Nanobody design against endoribonuclease YbeY from Gloeobacterales

Target sequence: MARAYRLGEDLGTGAKCVKFLINLASTPSMAVVPTAVELCIQAAVDDPVGEARWQSWFDQWLLELQSAGAVELTLRLTDDAEIRRLNARFRGVDAPTDVLSFEFEADDTQALIAEEPLYLGDIVVSVPTATRQAREFGHTLEVELAWLAVHGLLHLLGWDHPDEQSWRAMVTQQARLLKGVNVVYDWPSVYPVG

Starting nanobody, numbered sequentially: QVQLQQSGGGLVQAGGSLRLSCAASGRNLYKYNIGWFRQAPGKEREFVGGIRLLINSTTYADSVRGRFTISRDDAKATVYLQMNSLKPEDTAVYYCATNAPRKGLTSEESYSIWGQGTQVTVSS

Structure prediction before any mutation:
């Protein structure tokens, strides 16, 4: 299952972005430590959103999801060829897709004793597929990329949609999180159900 | 390596309440799930309830839903099981356990670190 292993090791990148977590971890407080997000962006294609905006969005989304403590994740923006290879290898589907999520699964010992942020896993988005979907759905590429990224984030946090009720709960949550960063996604127009 | 220290058990009359504590020996409580299990004499250990501390999401066995509540105190690295409306059938040794954030909550095989157990006895 694609959710069972760490994409960074599979791609041979080993990429952990070492960003500014030191500023949060080195400033202890008597209160509960707020959520801190280390986002590693790997752009194999042009990134129309930009690193600062991605970081701002993920900071806000994780704050709204009420996660505590320090976390780390990777967002990889890529092409159809790479995501097709990943989809075939890890989901058994030889076709491009819009987003894949690879949950990090550490053994209990490593996850529990590390002083580093909790690694959530990797989100991989095909920008060409997102571009075609944005055109089909009638909104900007930025809106489509935000939708796909927050969908991947919810999967990394343990959300799933095996049935229609859980699907509706998940897309409702995605729309709420996008609204929190001033992005409107009219999902009933895009995914008419029922 | 985290260690779990349990406390709070004892004897109580039916209809009463108890609160169990599970103190973890680490600072990073949010990196774990905590599960509560119980084992009555002559029975297999069964799931009672659990919490995904990263997203603060709780799950309960049907037999205790509405009567038991899991809560947390991150400053003390402690998770609590509040047990209300206790019945004689709740008599058991209660255990807390941890696993990694992505593991399932309900299967005891998914947990690798266990507390020492505490006896709860509910008299008629």
């Amino acid at each position: 299952m694609a959710r069972a292993y760490r994409l960074g090791e599979d791609l041979g990148t080993g990429a952990k972005c070492v960003k500014f977590l030191i500023n949060l971890a080195s400033t202890p407080s008597m209160a509960v430590v707020p959520t801190a997000v280390e986002l590693c962006i790997q752009a194999a294609v042009d990134d129309p959103v930009g690193e600062a905006r991605w970081q701002s969005w993920f900071d806000q989304w994780l704050l709204e999801l009420q996660s505590a403590g320090a976390v780390e994740l990777t967002l990889r923006l890529t092409d159809d060829a790479e995501i097709r290879r990943l989809n075939a290898r890890f989901r058994g589907v030889d076709a491009p897709t819009d987003v894949l999520s690879f949950e990090f699964e550490a053994d209990d010992t490593q996850a529990l004793i590390a002083e580093e942020p909790l690694y959530l896993g990797d989100i991989v988005v095909s920008v060409p597929t997102a571009t075609r979907q944005a055109r089909e759905f009638g909104h900007t590429l930025e809106v489509e990329l935000a939708w796909l990224a927050v969908h991947g984030l919810l999967h990394l946090l343990g959300w799933d949609h095996p049935d229609e009720q859980s699907w509706r709960a998940m897309v409702t949550q995605q729309a709420r999180l996008l609204k929190g960063v001033n992005v409107v996604y009219d999902w009933p127009s895009v995914y008419p159900v029922g | 390596q985290v260690q779990l220290q349990q406390s709070g058990g004892g004897l109580v009359q039916a209809g009463g309440s108890l609160r169990l504590s599970c103190a973890a020996s680490g600072r990073n409580l949010y990196k774990y799930n905590i599960g509560w299990f119980r084992q009555a004499p002559g029975k297999e250990r069964e799931f009672v309830g659990g919490i995904r501390l990263l997203i603060n999401s709780t799950t309960y066995a049907d037999s205790v839903r509405g009567r038991f509540t899991i809560s947390r105190d991150d400053a003390k690295a402690t998770v609590y099981l509040q047990m209300n409306s206790l019945k004689p059938e709740d008599t058991a040794v209660y255990y807390c356990a941890t696993n990694a954030p992505r593991k399932g909550l309900t299967s005891e095989e998914s947990y690798s670190i266990w507390g020492q157990g505490t006896q709860v006895t509910v008299s008629s």

The structures here are models, so every effect on binding is a prediction rather than a measurement.

Round 1 swaps P101V in the binder's CDR3 and comes out ahead in the prediction. Proline only grazes target L118, whereas valine rests against both L118 and L157, so its branched side chain probably suits these leucines better. Other contacts shift too, with binder R52 gaining a hydrogen bond to the backbone of target G158. V101 enters the baseline.

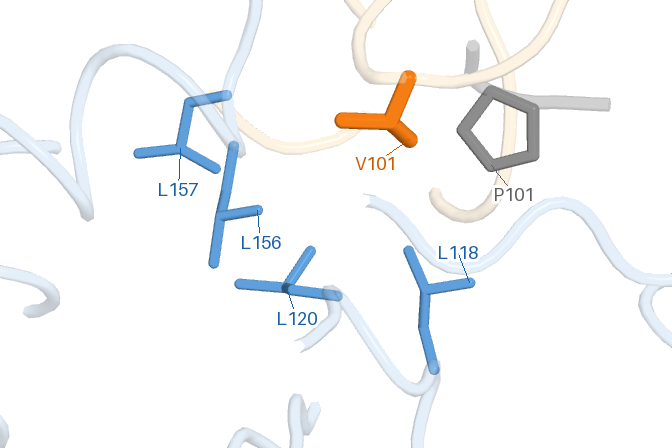
P101V beside target L118, L120, L156 and L157, with the old side chain gray, the new one orange and target residues blue. These views use one predicted model apiece and draw its polar contacts as dashes; the text goes by what most predictions agree on, which may be fewer bonds.

Round 2 tries I55Y in CDR2, which is far inferior by the score. Isoleucine sits against target L65, but the tyrosine variant has no reliable pose, leaving no contacts to explain the drop. The baseline stands.

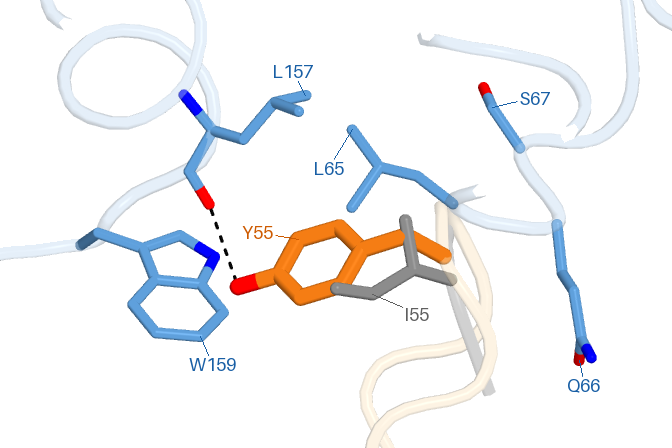
I55Y near target L65, L157 and W159.

In round 3, N28S/A100Q/R102H is superior by the score and becomes the baseline. In CDR3, Q100 adds packing against target E105 and A106 and a hydrogen bond to the A106 backbone. H102 keeps arginine's contact with target E103, adds E105, and removes a positive charge near target R3. These gains may outweigh CDR1's lost hydrogen bonds to target A114, though no single swap can be credited.

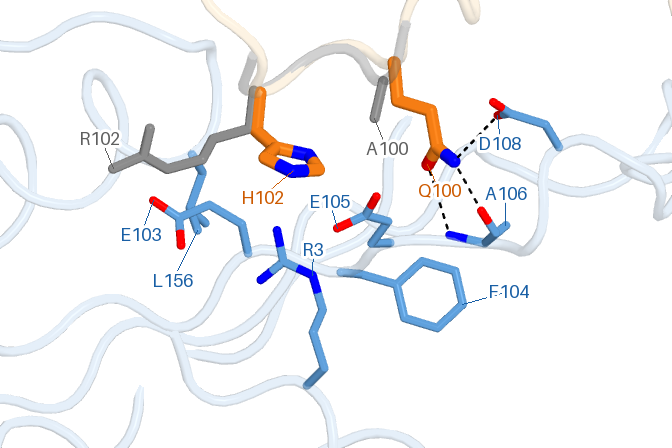
R102H and A100Q near target R3, E103, E105 and A106.

Round 4 applies I55Y to this updated baseline and falls far behind in the prediction. Again, isoleucine's contact with target L65 gives way to an uncertain pose, and the swap is dropped.

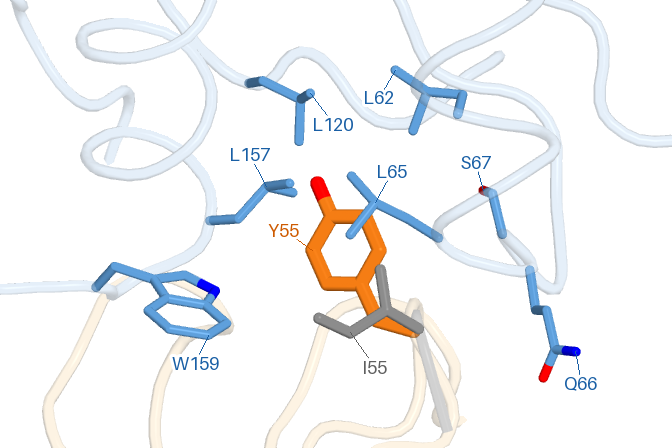
I55Y laid onto the earlier design's pose, near target L65, L157 and W159.

Round 5, Y30W/I55Y/S110T, is far inferior by the score. The binder docks differently: position 30 in CDR1 leaves target A68, G69 and A70 for F90 and F102, while position 55 leaves target L65 for R76, L86, D122 and V124. Position 110 makes no lasting contact either way. The new site apparently compensates poorly for the old, and nothing is kept.

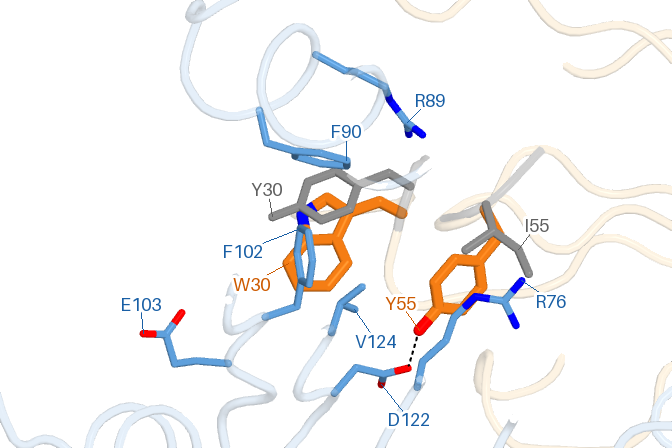
Y30W and I55Y near target R76, F90, F102 and D122, with the old binder laid onto the new pose.

With Y30K in round 6, the design lands far behind in the prediction. Tyrosine lies against target A68 and G69 and hydrogen-bonds to the A70 backbone, while lysine retains only the A68 contact. A flexible, charged chain probably covers this loop of small residues less well than a ring. Y30 stays.

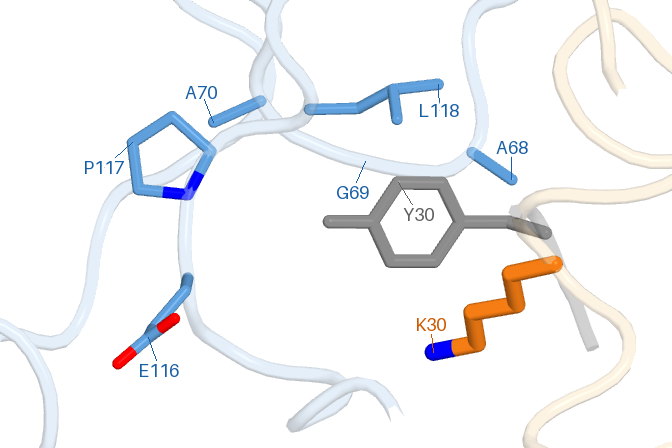
Y30K beside target A68, G69 and A70.

Round 7 combines Q100P/K103Y/S112R in CDR3, and the result is far inferior by the score. P100 still meets target E105 but loses glutamine's packing and hydrogen bond at A106. Y103 replaces a salt bridge to E105 with a hydrogen bond, and position 112 remains unengaged. A weaker hold on this acidic loop is a plausible cause. The baseline is unchanged.

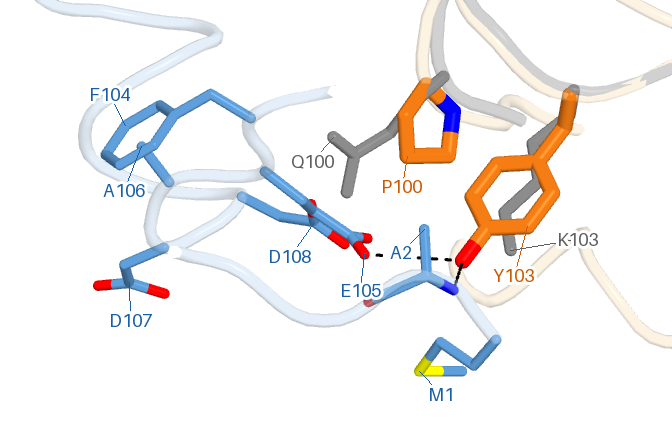
Q100P and K103Y near target E105 and A106.

Round 8 brings Y30W/K31R/I55Y, which comes out ahead in the prediction and becomes the baseline. W30 loses the hydrogen bond to target A70 but spans A68, G69 and L118. R31 contacts target A114 and L118, giving up lysine's interactions with L112 and I113. Y55 keeps isoleucine's contact with target L65, adds L157, and hydrogen-bonds to W159 and the L157 backbone. Given rounds 2, 4 and 5, tyrosine's value seems to depend on the accompanying swaps, perhaps because these settle the pose.

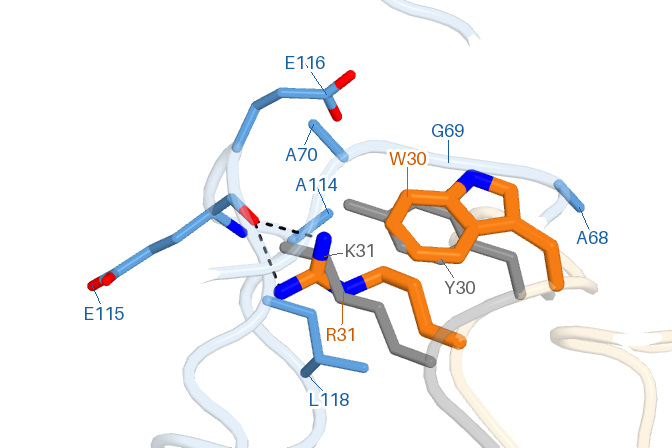
K31R and Y30W near target A68, G69, A114 and L118.

In round 9, S57M/E108A/S110T proves superior by the score, and all three swaps are carried forward. In CDR2, M57 reaches target W159, which serine does not engage, and methionine is a good partner for aromatic rings. CDR3 positions 108 and 110 have no lasting contacts before or after. Binder R27 also gains a salt bridge to target E115, so the source of the gain is uncertain.

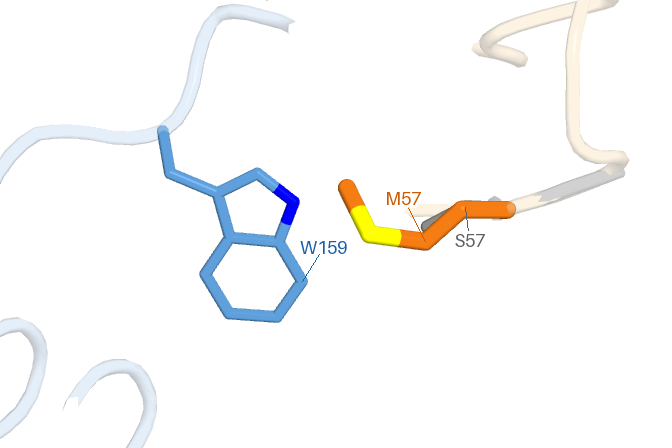
S57M beside target W159.

Round 10 tests R27D/Y55L/V101I and ends up far behind in the prediction. D27 loses the salt bridge to target E115, whose charge it now shares. L55 preserves the packing on target L65 and L157 but cannot make tyrosine's hydrogen bonds. I101 keeps target L118 and trades L157 for L120. The lost polar contacts may matter most, and the baseline holds.

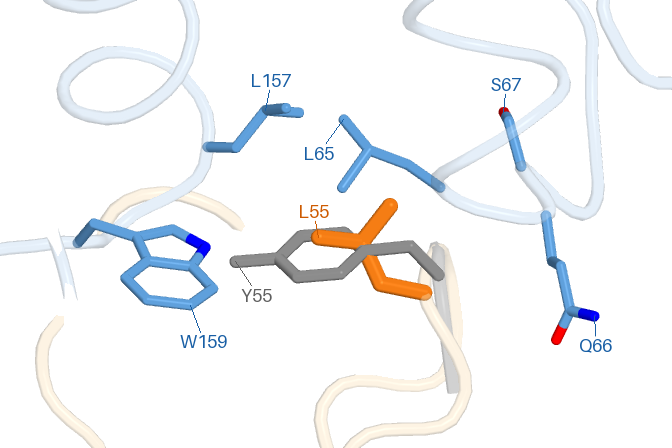
Y55L near target L65, L157 and W159.

R27F/R31W/Q100M, in round 11, is far inferior by the score and is discarded. Hydrophobic side chains replace polar ones at positions that bond to target E115 and the backbones of E116 and A106. The variant has no dependable pose, so the responsible swap is unknown.

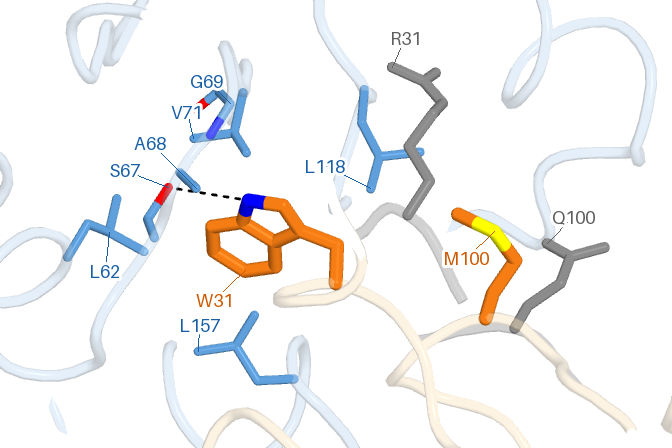
R31W and Q100M, with target A68, V71, L118 and L157.

In round 12, R27E/L54I/Y55S trails far behind in the prediction. The pose shifts, and E27 leaves target E115, only brushing target M30. Position 54 exchanges its backbone hydrogen bond with target A68 and its V71 contact for packing on L157. S55 still bonds to the L157 backbone but loses target L65 and W159, probably for lack of reach. None is adopted.

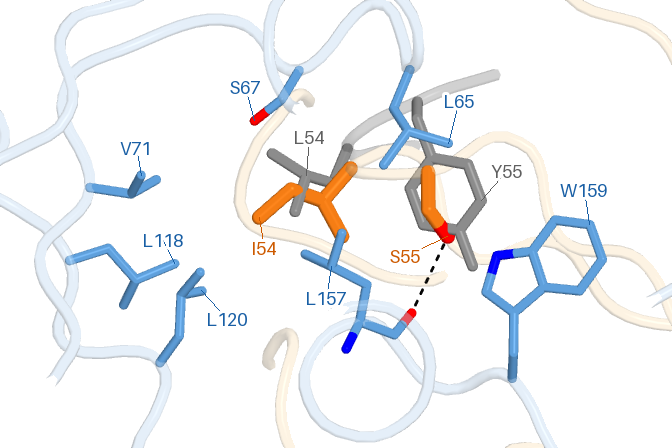
L54I and Y55S near target L65, V71, L157 and W159.

Round 13 makes W30R/Y32F/Y55D, which is far inferior by the score. Charges replace two rings that cover largely nonpolar surface, while Y32 has only a marginal contact with target A111 to lose. Burying those charges could be costly, but the pose is too uncertain to confirm this. The baseline remains.

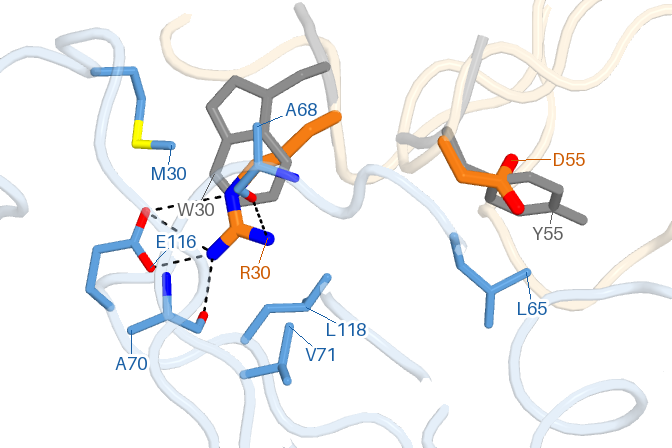
W30R and Y55D, with target L65, A68 and L118.

Round 14, S107D in CDR3, is about level by the score and is not kept. Neither side chain has a lasting target contact. The salt bridge from binder R27 to target E115 disappears, which suggests that it is not essential.

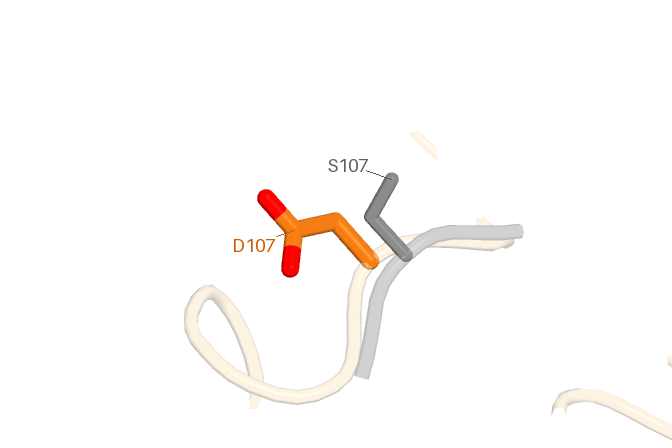
S107D, with no target residue close enough to draw.

Round 15 tries R27W/V101A/K103R and comes out far behind in the prediction. W27 cannot form a salt bridge with target E115, A101 offers less bulk to L118 and L157, and R103 preserves the charge that pairs with E105. No trustworthy pose emerges to distinguish these effects, and the baseline is retained.

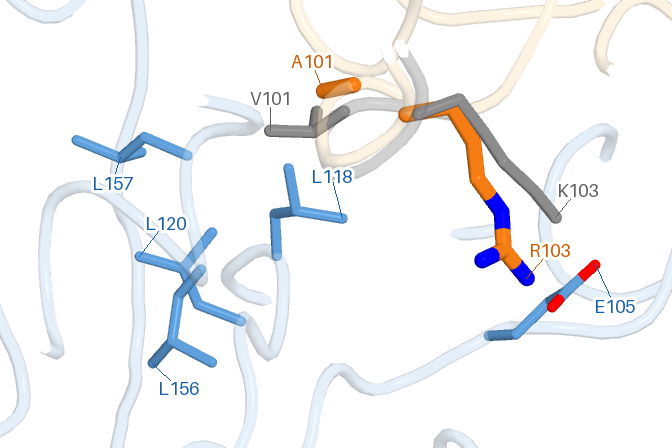
K103R and V101A laid onto the earlier design's pose, near target E105, L118 and L157.

The best design is that of round 9, far superior to the start by the score and with a confidently modeled interface: QVQLQQSGGGLVQAGGSLRLSCAASGRSLWRYNIGWFRQAPGKEREFVGGIRLLYNMTTYADSVRGRFTISRDDAKATVYLQMNSLKPEDTAVYYCATNQVHKGLTSAETYSIWGQGTQVTVSS

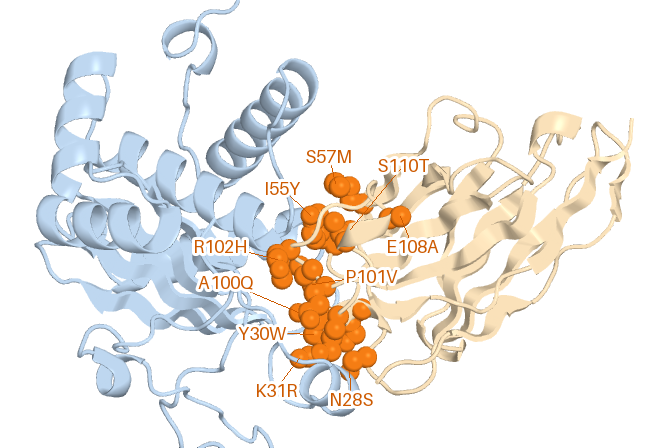
The final complex, with the target pale blue, the binder pale orange and side chains that differ from the start as orange spheres.

The predictions favor covering the target's nonpolar surface with an aromatic ring at binder position 30, over A68, G69 and L118, and valine at 101, against L118 and L157. In CDR2, binder L54 and M57 meet target V71 and W159, while R52 bonds to the G158 backbone. Position 55 suits tyrosine, which both packs and hydrogen-bonds, but it is favored only alongside W30 and R31.

The target's acidic loops appear to want polar or positive partners: binder Q100, H102 and K103 around E103 to A106, and R31 and, less certainly, R27 around A114 to E116.

The predictions disfavor lysine at binder position 30 and I55Y alone. More tentatively, because these swaps come in groups, they argue against arginine at 102 near target R3, acids at 27, replacing an established Y55, shrinking V101, and removing the polar side chains at 100 and 103.